A tyrosine near the start of the target chain lies between two helices of a 66-residue minibinder, in a site made largely of strands and rich in aromatic rings. The target is the Rieske domain of chloroplastic chlorophyllide a oxygenase from Chlamydomonas reinhardtii. None of these binders has been made or tested, so all structures and binding effects are predictions.

Target sequence: WYPAEFSARLPKDTLVPFELFGEPWVMFRDEKGQPSCIRDECAHRGCPLSLGKVVEGQVMCPYHGWEFNGDGACTKMPSTPFCRNVGVAALPCAEKDGFIWV

Starting binder, the initial parent sequence: QNAAARREVRRHFLRMLRRAAREQGVSESKIRRILDKVAKEFDKAPEVPPSLFIRLYALFRKELAQ

Predicted structure:
Amino acid sequence: WYPAEFSARLPKDTLVPFELFGEPWVMFRDEKGQPSCIRDECAHRGCPLSLGKVVEGQVMCPYHGWEFNGDGACTKMPSTPFCRNVGVAALPCAEKDGFIWV
Amino acid sequence: QNAAARREVRRHFLRMLRRAAREQGVSESKIRRILDKVAKEFDKAPEVPPSLFIRLYALFRKELAQ
């Protein structure tokens, strides 16, 4: 486990980009306030999810409004009735001692 | 832990501390001196467990207070 950020720098409804080994990630809090870390690349067209916003604990991509949860699963596609087998990678994420650990 | 992973974690953690010090208005020369001490202690450790970061943060806070 390694510190990715201070807990105080990840407020609710905020997207915090984070790079690990040259790979782009984004951190946010789910609707219960638990930290999540998912790949910062929308499954649709590769748009950085960190450019979007948090909506009810989901990350919404700014390009076509696809939403992803803290497990990286797509939860909404505005142009289709449901999401199937679509998502982005997620890292294990924990909060302790004033840090967000990945 | 491999050397590349250790180097990346070191760089990221020092960046977090530098940002925190700047937000408190600490001079750049003092920031550099403090972070050099923290980096030296990181580099002496044979492993990088979570407890190392807690100890390094405590050192950082102590040096800021001086």

## Variant 1: position 12

The binder changes from H to R at position 12, in helix 1. The histidine hydrogen-bonds to the backbone of target A4 and rests against A4 and F18. Compared with the parent sequence, this produces slightly looser predicted binding, so it is dropped.

The arginine touches target Y2 and F18 and bonds to the E19 backbone instead, while binder A5 and V48 lose their contacts. A compact ring may fit here better than a long, charged chain.

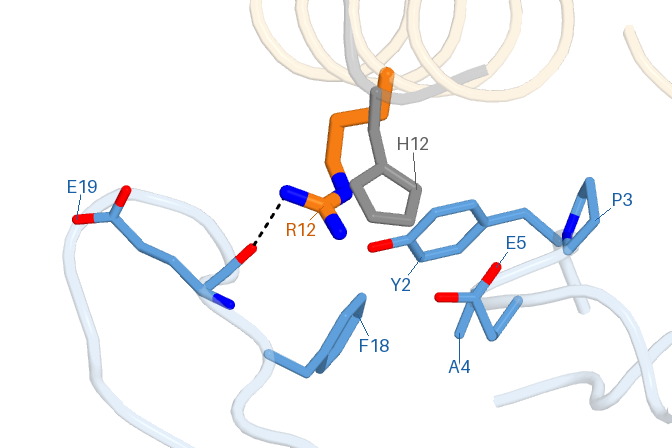
H to R at position 12 (old side chain gray, new orange), with target Y2, A4, F18 and E19 in blue. The close-ups each come from a single predicted structure, whose polar contacts are dashed; the text counts only contacts that most of the models share.

## Variant 2: positions 12, 57 and 63

H to R at position 12 returns, with Y to F at position 57 and E to L at position 63 in helix 3. Binder H12 meets target A4 and F18, binder Y57 meets target F6 and F99, and binder E63 has no steady partner. Our calculations indicate that the combination disfavors complex formation, and the parent sequence stands.

Binder F57 keeps the tyrosine's partners, L63 stays free, and R12 bonds to the backbone at target A4 and E19. Binder V48 again loses target Y2. The arginine is a plausible contributor, though the other changes may share the cost.

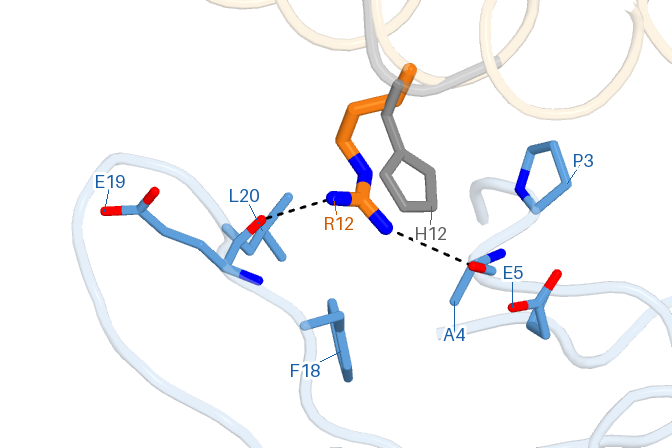
H to R at position 12, with target A4, F18 and E19.

## Variant 3: position 20

The change is A to Q at position 20, where helix 1 touches target F6. Binding is predicted to be slightly tighter, and this becomes the parent sequence.

The glutamine has the same partner. It may cover the ring a little better, but the contacts do not explain the gain.

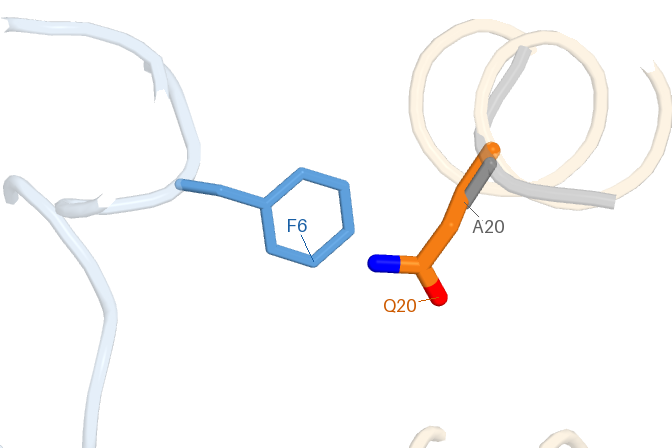
A to Q at position 20, with target F6.

## Variant 4: positions 8, 13 and 19

Helix 1 takes E to W at position 8, F to E at position 13 and R to E at position 19. Binder E8 touches target F21 and bonds to its backbone, while binder F13 covers target P3 and F99. Binder R19 forms a salt bridge with target E5 and lies against the like-charged target R9. In sum, the prediction is a large setback, and nothing is kept.

The binder can no longer be placed reliably. Putting a charge on a nonpolar patch and reversing a salt-bridge partner are both likely costs, and the bulky tryptophan may add another.

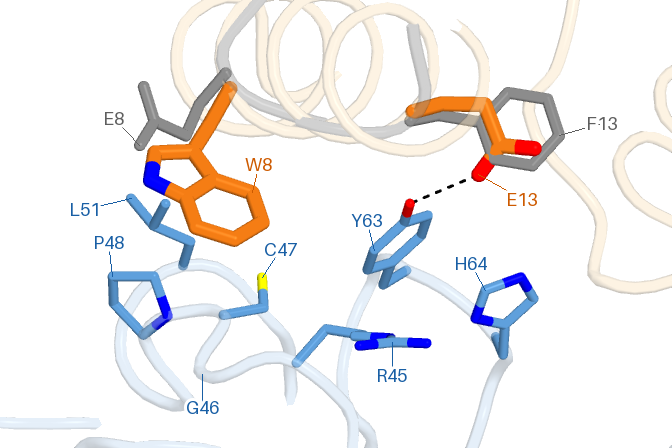
E to W at position 8 and F to E at position 13, with the parent overlaid on the variant's pose near target R45, P48 and Y63.

## Variant 5: positions 12 and 48

This variant pairs H to Y at position 12 with V to A at position 48. The histidine sits on target A4 and F18, and the valine, in a binder loop, touches target Y2. The pair produces looser predicted binding than the parent sequence and is set aside.

Binder Y12 keeps the histidine's contacts, including the backbone bond, and adds target Y2. However, binder A48 has no steady contact, binder M16 loses target P3, and binder F53 loses target Y2. The larger ring may nudge its neighbors out of place.

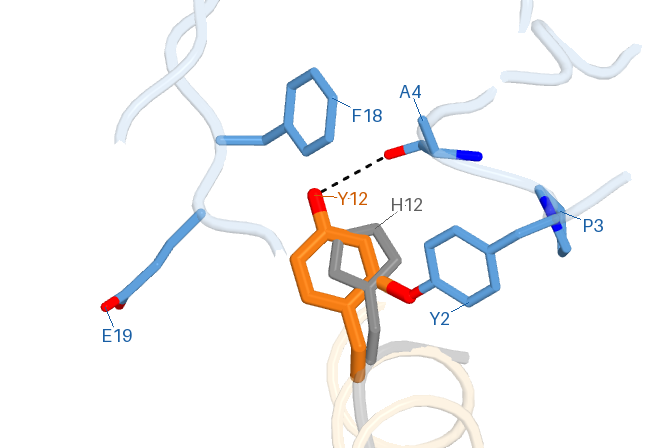
H to Y at position 12, with target Y2, A4 and F18.

## Variant 6: positions 20 and 30

Next come Q to D at position 20, against target F6, and K to R at position 30, a helix 2 site without a steady partner. Our calculations indicate that the pair is roughly neutral toward complex formation, so the parent sequence stays.

Binder D20 still touches target F6, and binder R30 remains free. Target Y2 gains binder H12 and loses binder F53. Position 20 seems tolerant of different side chains.

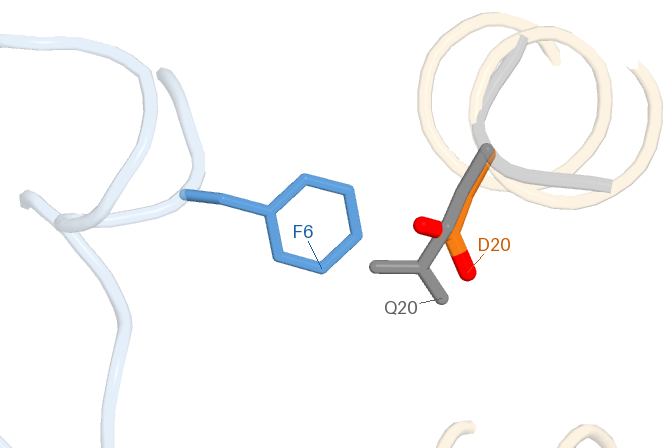
Q to D at position 20, with target F6.

## Variant 7: positions 8 and 34

Two side chains shorten, with E to D at position 8 and I to V at position 34. The glutamate touches target F21 and bonds to its backbone, while the isoleucine, in helix 2, has no lasting target contact. The model flags this variant as probably tighter, and it becomes the parent sequence.

Binder D8 keeps the backbone bond, and binder V9 now rests against target F21. The shorter acid may let helix 1 settle closer, although an indirect effect of V34 is also possible.

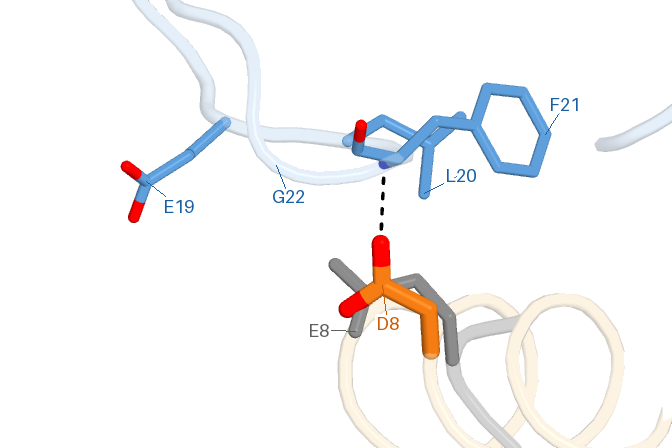
E to D at position 8, with target L20, F21 and G22.

## Variant 8: positions 40 and 54

Here the changes are K to R at position 40 and I to V at position 54. The lysine, in helix 2, has no steady partner, while the isoleucine, in helix 3, meets target D97, F99 and W101. Overall, the predicted effect is about neutral, and neither is adopted.

Binder R40 stays free, and V54 keeps target D97 and W101 but loses F99. Binder D8 gains packing against target F21, while binder V48 leaves target Y2. These shifts may roughly cancel.

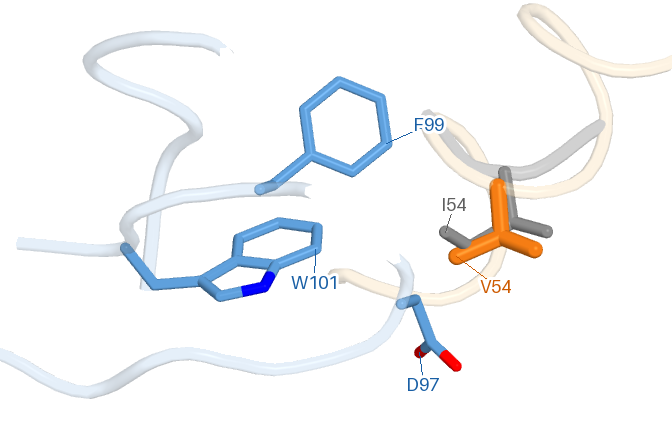
I to V at position 54, with target D97, F99 and W101.

## Variant 9: positions 23 and 53

This variant combines E to Y at position 23 with F to L at position 53. The glutamate, in helix 1, forms a salt bridge with target R9, and the phenylalanine, in helix 3, spans target Y2, P3 and W101. Against the parent sequence, the pair produces far looser predicted binding and is discarded.

Binder Y23 finds no steady partner, and L53 misses target Y2. Helix 1 contacts also shift, with binder H12 giving up packing against target A4 and F18 for Y2. Losing the salt bridge, the ring or both could account for the result.

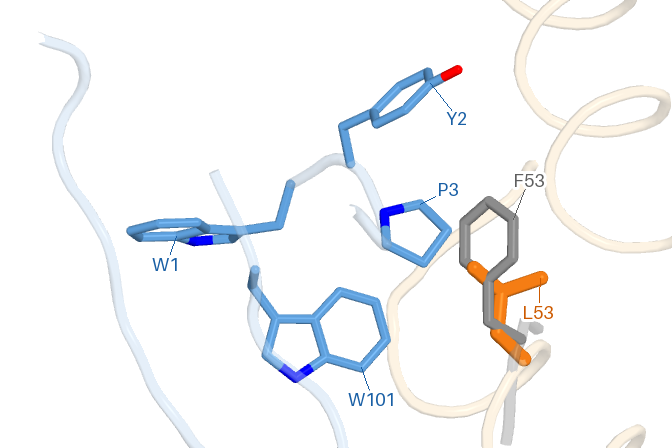
F to L at position 53, with target Y2, P3 and W101.

## Variant 10: positions 12 and 16

Helix 1 receives H to F at position 12 and M to Y at position 16. In this parent, the histidine bonds to target A4 and touches A4, F18 and L20. The methionine nestles among target P3, A4, E5, F6 and F99. Our calculations indicate that the pair strongly disfavors complex formation, so neither is kept.

No trustworthy pose emerges. Phenylalanine cannot make the histidine's hydrogen bond, and a rigid tyrosine may not fit where flexible methionine does, but their effects cannot be separated.

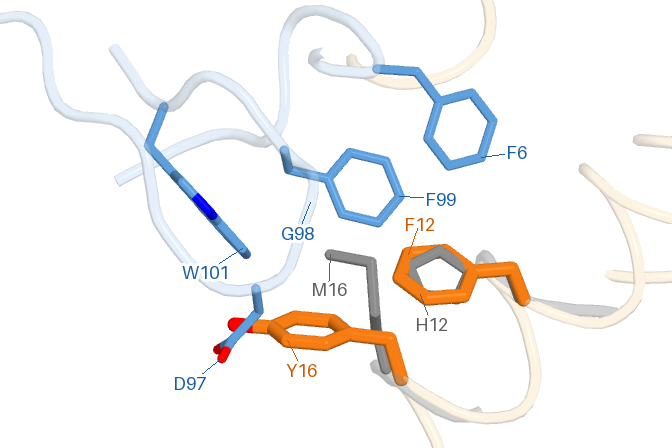
H to F at position 12 and M to Y at position 16, with the parent overlaid on the variant's pose near target F6, F99 and W101.

## Variant 11: position 54

Now I to V at position 54 is tried alone, replacing the side chain that meets target D97, F99 and W101. In the model, it is probably indistinguishable from the parent sequence, which is retained.

The valine again loses target F99, and binder D8 again gains packing against target F21. The lost contact may be dispensable because binder F13, M16 and Y57 also cover that ring.

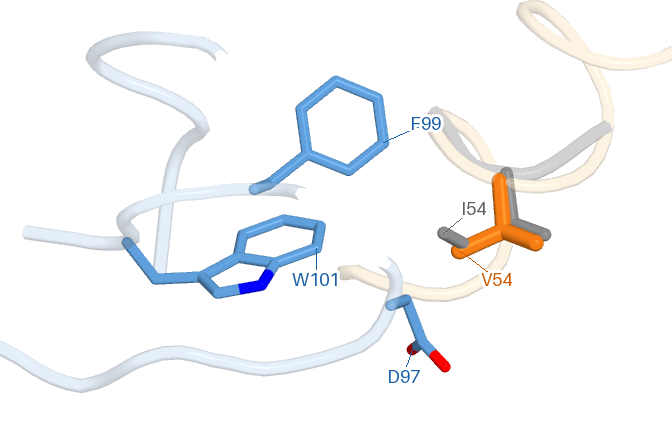
I to V at position 54, with target D97, F99 and W101.

## Variant 12: positions 19, 53 and 57

The changes are R to H at position 19, F to W at position 53 and Y to L at position 57. On the target, the arginine pairs with E5 beside R9, the phenylalanine touches Y2, P3 and W101, and the tyrosine covers F6 and F99. The computed result is a major setback, and the parent sequence stands.

The pose is too uncertain to read contacts from. A weakened salt bridge, crowding at position 53 and a missing ring at position 57 are all possible causes.

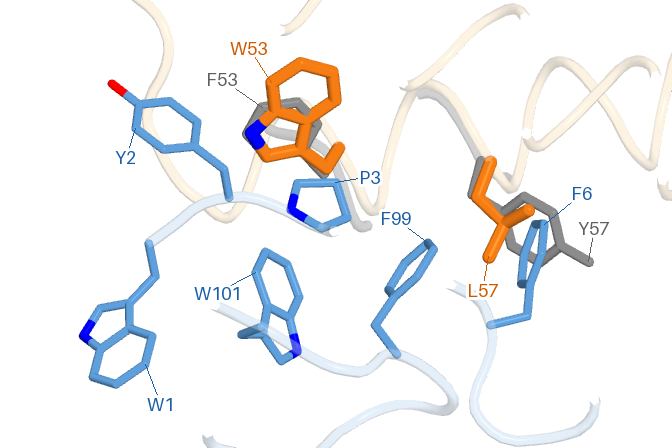
F to W at position 53 and Y to L at position 57, with target Y2, F6, F99 and W101.

## Variant 13: positions 8 and 12

This variant joins D to E at position 8 with H to R at position 12. The aspartate bonds to the backbone of target F21, and the histidine engages target A4, F18 and L20. Together they produce far looser predicted binding than the parent sequence and are dropped.

Binder E8 touches target F21 without the hydrogen bond. Binder R12 bonds to the backbone at target A4 and E19 but lacks the histidine's packing. Binder V9 loses target F21, and binder V48 loses target Y2. Hydrogen bonds alone appear not to replace a close fit.

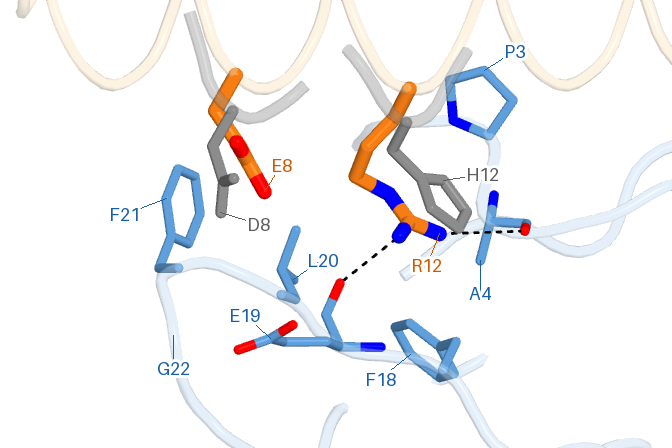
D to E at position 8 and H to R at position 12, with target A4, E19 and F21.

## Variant 14: positions 6, 48 and 63

The binder takes R to M at position 6, V to A at position 48 and E to L at position 63. Of the old residues, only the valine has a steady partner, target Y2. Our calculations indicate that the set favors complex formation, and it becomes the parent sequence.

Binder M6 reaches target Y2 from helix 1, while binder A48 only grazes target W1 and Y2. Binder L63 stays free, and D8 gains target L20. Methionine against an aromatic ring is a plausible source of the gain, though no variant isolates it.

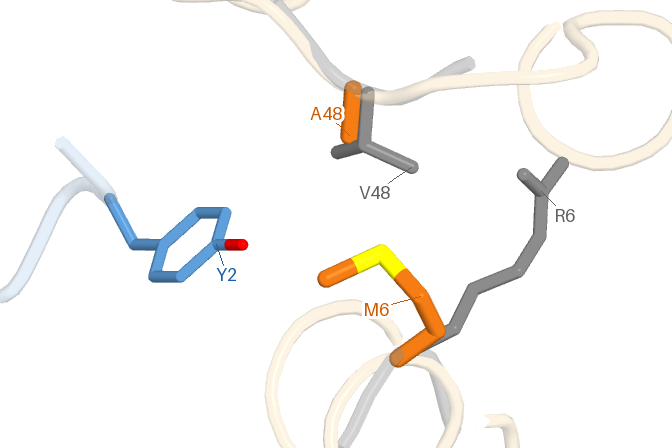
R to M at position 6 and V to A at position 48, with target Y2.

## Variant 15: positions 8, 48 and 54

The changes are D to E at position 8, A to V at position 48 and I to V at position 54. On the target, the aspartate touches L20 and bonds to F21, the alanine brushes W1 and Y2, and the isoleucine meets D97, F99 and W101. The model flags the set as probably looser than the parent sequence, so it is not kept.

Binder E8 adds packing against target F21, yet binder H12 loses target F18 and L20. Binder V48 only skims target Y2, and binder V54 loses target F99. Since V54 alone is about neutral, the longer acid may be unsettling the histidine.

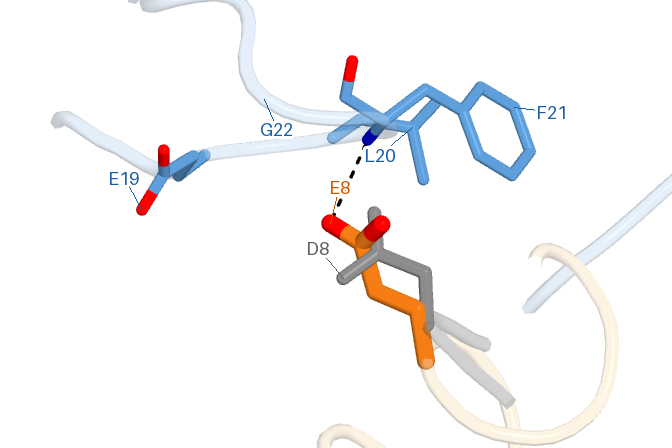
D to E at position 8, with target L20, F21 and G22.

## What the predictions favor

The best design is variant 14: QNAAAMRDVRRHFLRMLRRQAREQGVSESKIRRVLDKVAKEFDKAPEAPPSLFIRLYALFRKLLAQ

It carries M6, D8, Q20, V34, A48 and L63 in place of the starting residues. It is predicted to bind far better than the starting binder, with moderate confidence in the modelled interface.

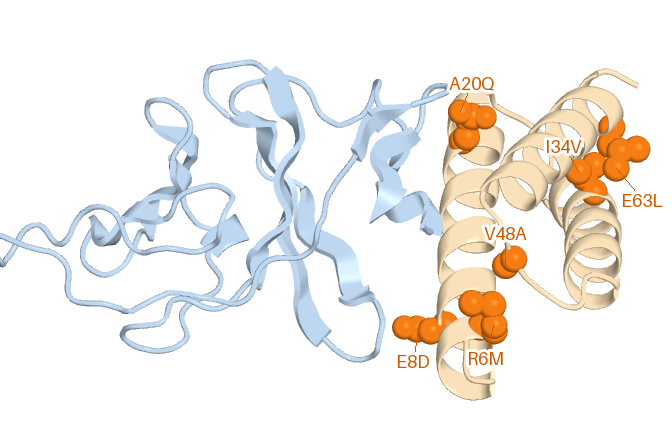
The final complex, with the target pale blue, the binder pale orange and the side chains that differ from the start as orange spheres.

The predictions favor nonpolar cover for the target's rings, supplied by binder M6, V9, F13 and M16 in helix 1 and P50, F53 and Y57 in helix 3. They also favor compact hydrogen-bonding residues, with binder H12 at the backbone of target A4 and binder D8 at that of target F21. Binder R19 and E23 complement the charges of target E5 and R9. Binder position 20 accepts glutamine or aspartate, and position 54 accepts isoleucine or valine.

The models argue against arginine at binder position 12. More tentatively, because the evidence comes from combined changes, they disfavor larger rings at position 12, glutamate at 8, a charge at 13, tyrosine at 16, resizing F53, replacing Y57 and giving up either salt bridge.